The target is Cmr5 from Thomasclavelia, a CRISPR type III-B/RAMP module-associated protein, and the sequence used may be just one domain of it. The site lies on its helices and the neighboring loops.

Target sequence: MNKKNVNAYITTAYDALKDSSMVENNKLTDNYKAQISAFGASIIMGNVKTAIAYFCKNKDKEVIMKVIYKTLKKGSDLKKITGADLFNDVVNETYSKDDVLEAAIAIKLAMNLFEDVEQNRVDE

The starting design is a helical minibinder of 89 residues: SKDYLRYARSGAKLAIFFIKNAEEVGAEEEVADLLSELLELIDELKKNPGSKKVIKQIIKTGSKIIKIIEKYGNKKVLKKLKEFLKVFQ

Here is the predicted structure of the unmutated complex.
């Protein structure tokens, strides 16, 4: 895994997040910070193809695969891509395990640019 | 503590401003490592909002990004960036 590659993805990762349903009104919805971390761990400890397939089966998690794909393939349209596109490009070796991991890390870093969703609790 | 949350929000606004201006002048690759450092510092400030050490590092990292963008001659951008950095002083 190459940190220079991670850093080069940051601006694209920000744009992909901003344009996705993961972010509403500059706030990161749901528990996506934890989910991107779990995805990264699944790649490191297991198999990238299996990790992508697992995340694609859950519609709430598939958006993460779409954001990763847009981060890797600059200019792609989130409304037209699917998690299967990422899976196929990994199977076809267009993107390596390291490419996917580097994009995921860049996305996690870029999540720091958004506010967390307010919880139904008294303000602290 | 609300003052520290304001610093984290200001840091995020600063980073977004750097992203947009670096892209505008074509310097996004040149500042990429410093942007990554800034994003990590923002994350740390959110976890430890009272940290004067983290705030000092944000100022230092932001100043380095300003120097890179300054090479491209956009003085309105530099004035705006310097105004943002004063929030952390």
């Amino acid at each position: 895994m190459n940190k220079k590659n991670v850093n080069a993805y940051i601006t694209t990762a920000y744009d992909a997040l901003k344009d996705s349903s993961m972010v509403e009104n500059n706030k990161l919805t749901d528990n996506y910070k934890a989910q991107i971390s779990a995805f990264g761990a699944s790649i490191i400890m297991g198999n990238v193809k299996t990790a992508i397939a697992y995340f694609c089966k859950n519609k709430d998690k598939e958006v993460i695969m779409k954001v990763i794909y847009k981060t890797l393939k600059k200019g792609s349209d989130l409304k037209k891509i699917t998690g299967a596109d990422l899976f196929n490009d990994v199977v076809n070796e267009t993107y390596s395990k390291d490419d996917v991991l580097e994009a995921a890390i860049a996305i996690k870093l870029a999540m720091n640019l958004f506010e967390d969703v307010e919880q139904n609790r008294v303000d602290e | 503590s609300k003052d520290y949350l304001r610093y984290a929000r200001s840091g995020a606004k600063l980073a977004i401003f750097f992203i947009k201006n670096a892209e505008e002048v074509g310097a996004e690759e040149e500042v990429a490592d410093l942007l990554s450092e800034l994003l990590e510092l923002i994350d740390e400030l959110k976890k430890n909002p009272g940290s004067k050490k983290v705030i000092k590092q944000i100022i230092k990292t932001g100043s380095k990004i300003i120097k890179i963008i300054e090479k491209y001659g956009n003085k309105k951008v530099l004035k705006k960036l310097k105004e943002f950095l004063k929030v952390f002083q």

All structures and outcomes here are model predictions, and none has been checked by experiment. At the start, binder helix 1 lies against target T11, Y14 and L113, while helix 2 runs along target N7, I10, L109 and N112. Each step modifies the running best and is compared with it, and every replacement is in the binder.

The first step is R9→K in helix 1, where the arginine only grazes target E115. The binder's predicted grip loosens. The variant has no dependable placement on the target, so there are no new contacts to inspect. Lysine keeps the charge, which suggests that arginine's reach or its broad hydrogen-bonding head matters.

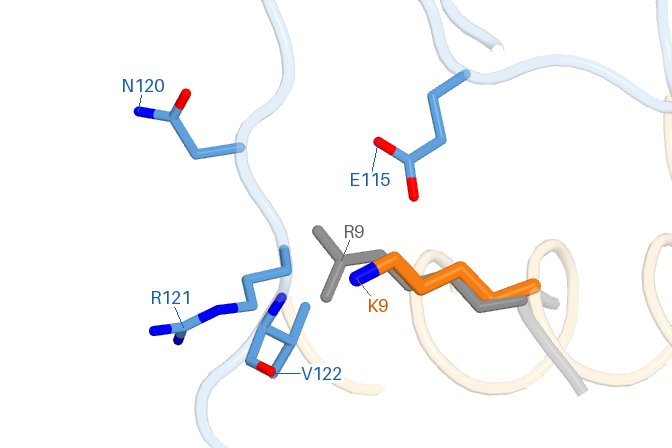
R9→K near target E115, N120, R121 and V122, with the old side chain gray, the new one orange and target residues blue. The close-ups each come from a single predicted structure, whose polar contacts are dashed; the discussion ignores those that don't recur across predictions.

Next come R9→H, I19→P, S36→Q and L39→F together. Besides R9's light contact, I19 rests on target T11 and Y14, S36 hydrogen-bonds to target N7, and L39 sits against target I10, L109 and L113. The combination makes for a worse binder in the prediction, with no settled pose. Proline inside helix 1 is a suspect because it breaks backbone hydrogen bonding, but the effects cannot be separated.

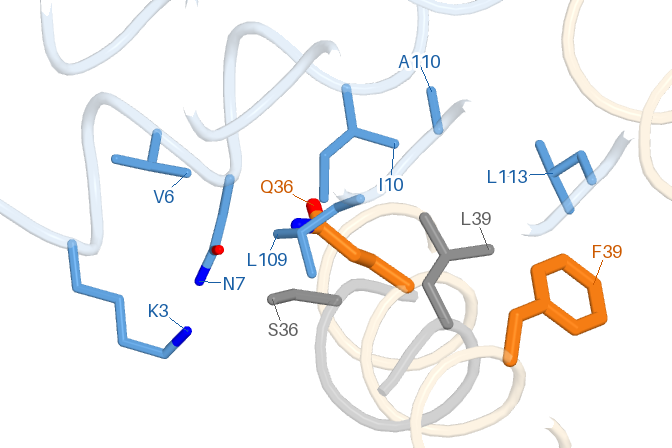
L39→F and S36→Q overlaid on the earlier pose, near target N7, I10, L109 and L113.

A12→F changes a small helix 1 residue that lies against target L113. This replacement is predicted to weaken binding, and the model cannot place the variant reliably. A spot that a methyl group already reaches may have no room for a ring.

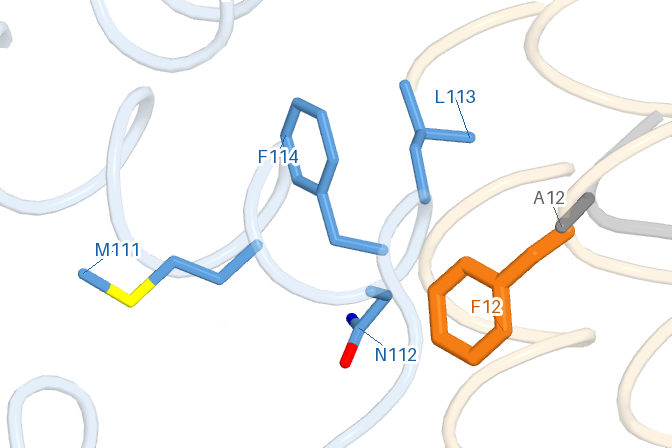
A12→F overlaid on the earlier pose, beside target M111, N112, L113 and F114.

The following step combines A12→L, A15→N, I19→T and I42→V. A12 contacts target L113 and A15 skims it, I19 covers target T11 and Y14, and I42 brushes target N112. For this variant the computed affinity declines, and no clear pose emerges. Crowding at position 12 would fit the phenylalanine result, though adding polar groups to a greasy face could hurt too.

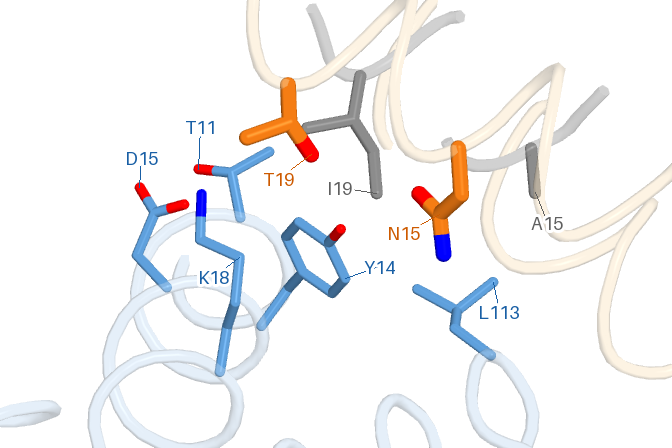
I19→T and A15→N overlaid on the earlier pose, near target T11, Y14, D15 and L113.

Now take L5→P, I19→V, A32→E and L39→F. L5 has no lasting target contact, A32 lies against target N7, and I19 and L39 make the hydrophobic contacts already described. If the binder acquires these, the complex is expected to be less stable. The binding geometry is uncertain. A helical proline or extra bulk at position 39 could be responsible, but neither is tested alone.

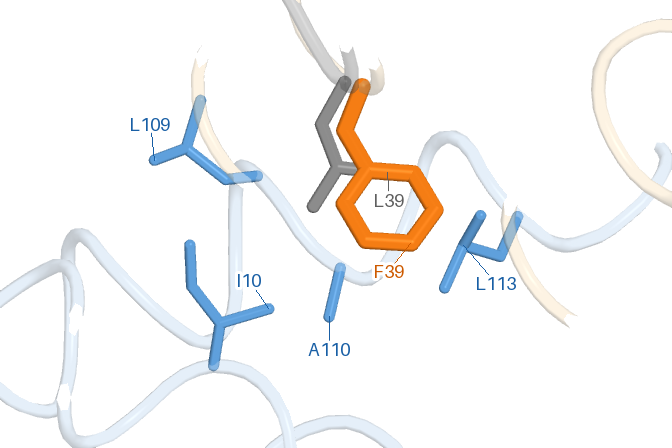
L39→F overlaid on the earlier pose, among target I10, L109, A110 and L113.

The binder is next altered by D43→G, removing a helix 2 side chain that presses on target N112. Its modelled grip tightens greatly, and this becomes the running best. Glycine hardly contacts N112, but binder L39 now also reaches target A110, and binder E40 settles against target L109. Glycine usually costs helix stability, so the likely payoff is that losing the aspartate lets helix 2 seat more snugly.

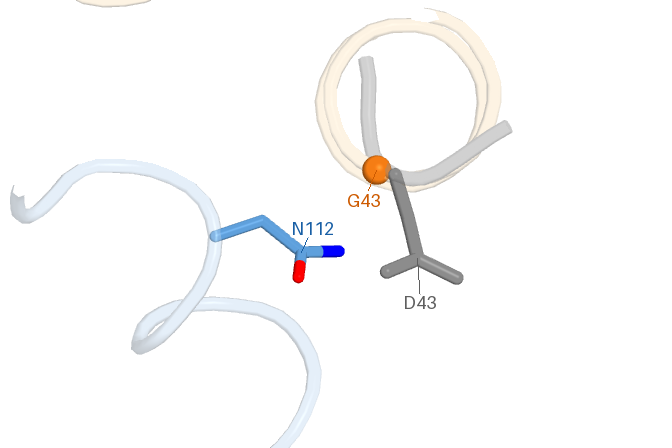
D43→G beside target N112.

With G43 in place, the next step is K46→I. This helix 2 lysine sits near the like-charged target K33 and, in the starting pose, hydrogen-bonds to the backbone of target N112 and F114. The replacement makes for a much worse predicted binder, with no trustworthy pose. Isoleucine would relieve the repulsion but cannot donate side-chain hydrogen bonds, so the lysine's polar contacts seem to be worth more.

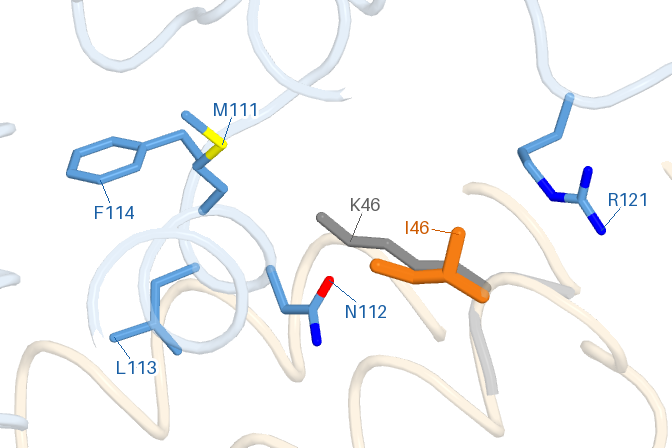
K46→I overlaid on the earlier pose, near target N112, L113, F114 and R121.

S36→A removes a helix 2 hydroxyl from a residue that hydrogen-bonds to target K3 and N7. The replacement strengthens predicted binding and joins G43 in the running best. Alanine nestles against target N7 and I10, and binder E28 picks up target T11. Hydrogen bonds that compete with water often earn little, and a small, helix-friendly nonpolar residue probably suits the edge of I10 better.

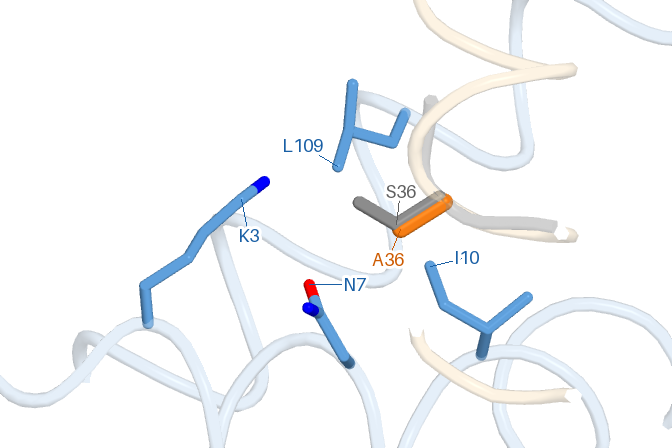
S36→A with target K3, N7, I10 and L109.

Then come R9→K, E23→Y, L35→T and G43→Y. Loop residue E23 lies on target T11, close to the similarly charged D15. The others make only glancing contacts, R9 with target E115, L35 with target I10 and T11, and G43 with target N112. The computed affinity declines sharply, and the variant finds no definite pose. R9→K has already hurt alone, and tyrosine may overfill the space at position 43, though the shares are unknown.

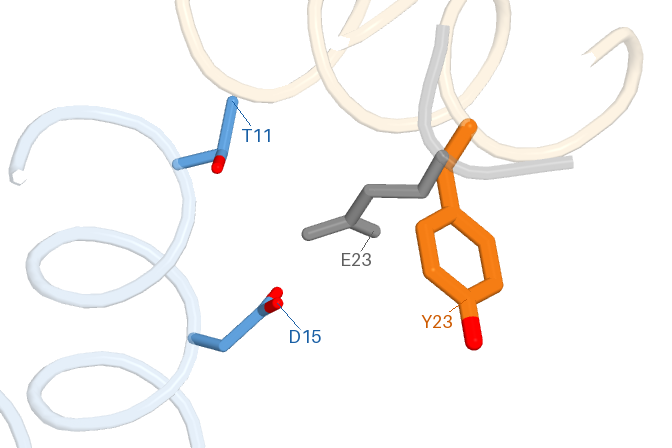
E23→Y overlaid on the earlier pose, near target T11 and D15.

A22→L enlarges a loop residue that has no regular contact with the target. With it, the complex is expected to be less stable. The leucine makes no lasting contact either, but binder E23 leaves target T11 and D15 for a salt bridge with target K74. Binder L35 gains target I10 as binder A36 loses it. The effect looks indirect, perhaps a nudge to the loop, and these mixed changes do not clearly explain it.

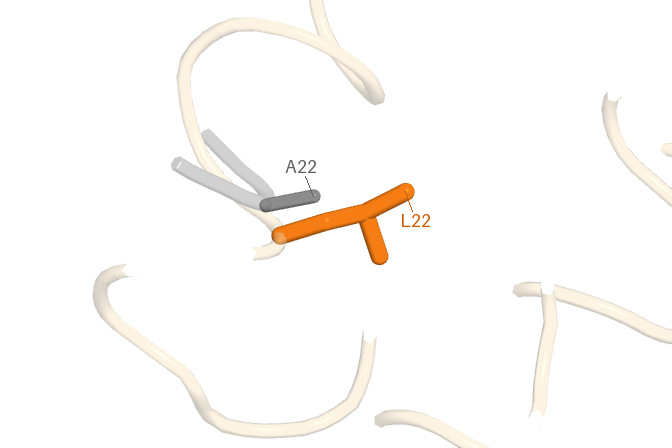
A22→L, with no target residue near enough to be drawn.

The binder is then altered by Y4→W, L5→F, I42→R and G43→S. Y4 makes no consistent target contact, L5 now rests on target V122, I42 skims target N112 and L113, and G43 skims N112. The predicted grip is much looser, and the model cannot settle on a placement. Added bulk near N112 is a plausible cause, but the aromatic replacements could contribute.

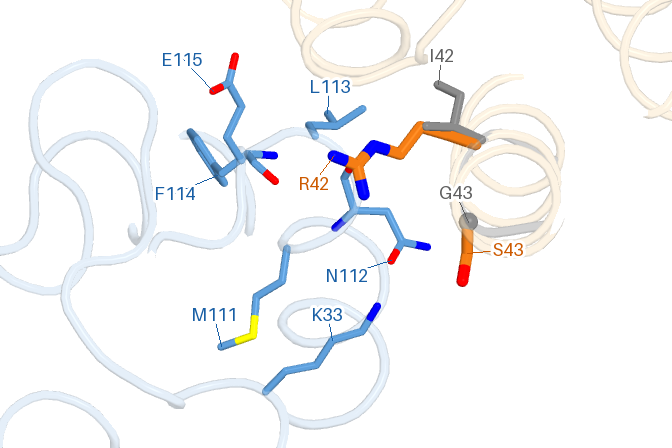
I42→R and G43→S overlaid on the earlier pose, near target K33, N112, L113 and F114.

Another step brings E23→K, A32→E, D33→E and I66→K. E23 is on target T11 near the acidic D15, A32 lies against target N7, D33 hydrogen-bonds to N7, and I66 in helix 3 has no sustained target contact. Together they make for a better binder in the model, and all are carried into the running best.

The pose shifts. Binder E32 spans target N7 and A8, binder E33 only brushes N7, and neither new lysine holds a target contact. Binder R9 now lies on target L113 and hydrogen-bonds to the backbone of target N112 and F114, while binder A12, A15 and I16 come off L113. Relief of the repulsion with D15 and the new arginine contacts are reasonable explanations, but no single replacement can take the credit. A32→E also appeared in an earlier losing set, which shows how little a group says about one member.

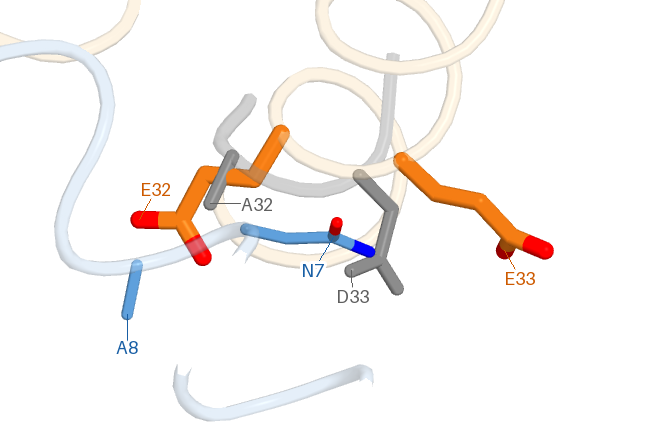
A32→E and D33→E with target N7 and A8.

E29→P changes a helix 2 glutamate that lies along target K4 and forms a salt bridge with it. The replacement is predicted to weaken binding severely. Proline keeps no steady contact, and the pose moves again. Binder R9 gives up L113 and its backbone hydrogen bonds for a salt bridge with target E115, while binder A12 and I19 regain target L113 and Y14, respectively. The K4 pairing may anchor the whole arrangement, although proline's effect on the backbone could matter as well.

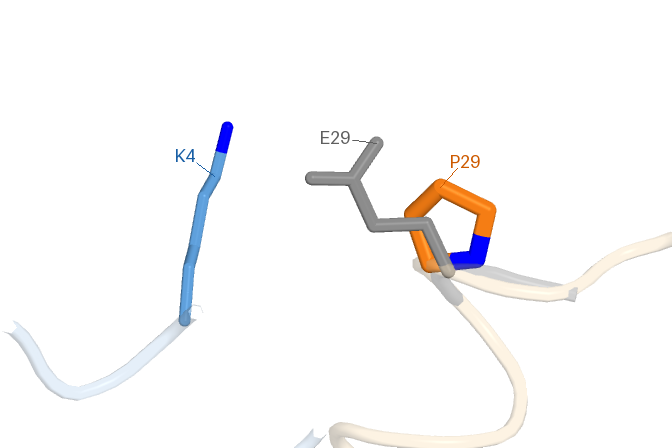
E29→P beside target K4.

L39→V shortens the side chain that sits among target I10, L109 and L113. The modelled affinity declines. Valine keeps L109, L113 and a backbone hydrogen bond to target N112, but it no longer reaches I10. New contacts from binder A12 to target L113 and binder A36 to target N7 apparently do not compensate. Leucine's length probably lets it bridge the whole hydrophobic patch.

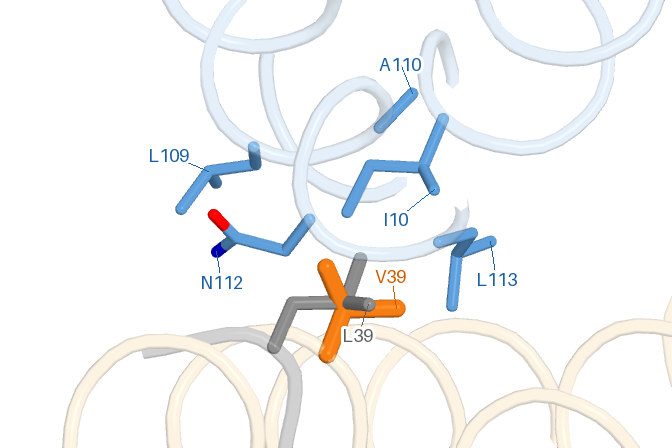
L39→V among target I10, L109, A110, N112 and L113.

K20→R changes a helix 1 lysine that is salt-bridged to target D15. The complex is expected to be about as stable as before, and the running best keeps its lysine. Arginine forms the same bridge, so positive charge seems to count for more than shape here.

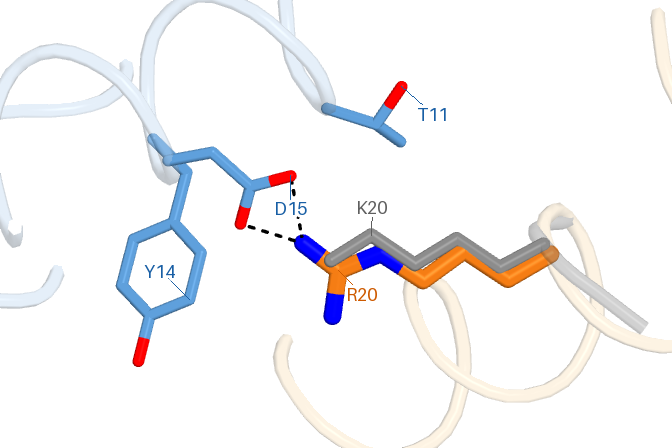
K20→R near target T11, Y14 and D15.

The binder is also altered by E29→W, E32→N, L35→F and K46→L. E29 pairs with target K4, E32 lies on target N7 and A8, L35 rests on target I10, and K46, still near target K33, now forms a salt bridge with target D116. The predicted grip loosens greatly, leaving no credible pose. Losing both salt bridges is a likely cause, in line with the single replacements at positions 29 and 46, though the other changes may add to it.

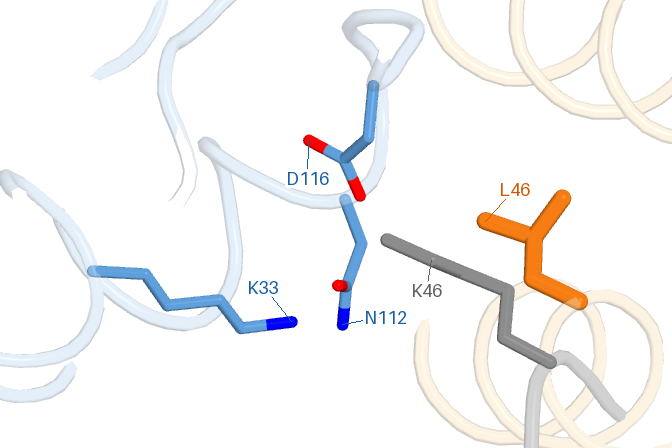
K46→L overlaid on the earlier pose, near target K33, N112 and D116.

The best design overall carries E23→K, A32→E, D33→E, S36→A, D43→G and I66→K. It is predicted to bind far better than the start, with a confidently modelled interface.

Final sequence: SKDYLRYARSGAKLAIFFIKNAKEVGAEEEVEELLAELLELIGELKKNPGSKKVIKQIIKTGSKIKKIIEKYGNKKVLKKLKEFLKVFQ

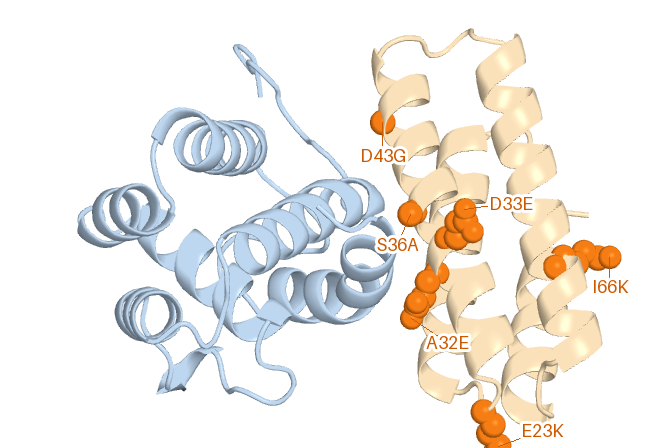
The whole final complex, with the target pale blue, the binder pale orange and the side chains that differ from the start shown as orange spheres.

For this target, the predictions favor a closely fitted hydrophobic center with charged partners around it. Binder L39 should span target I10, L109 and L113, supported by L35 on target I10 and I42 on target N112. Along helix 1, binder I16 covers target T11 and Y14, and I19 also rests on T11. Small residues do best where helix 2 passes close, with alanine at 36 and glycine at 43.

Around that center, the models favor arginine at 9 for the backbone of target N112 and F114, glutamate at 29 for target K4, lysine at 46 for target D116, and either lysine or arginine at 20 for target D15. Glutamate at 32 fits over target N7 and A8, though it was favored only as part of a group. The predictions argue against bulk at binder positions 12 and 22, shortening L39, restoring the aspartate at 43, and trading the charged residues at 29 or 46 for nonpolar ones. Every variant with a proline added to a helix also fared worse, though only E29→P was tried alone.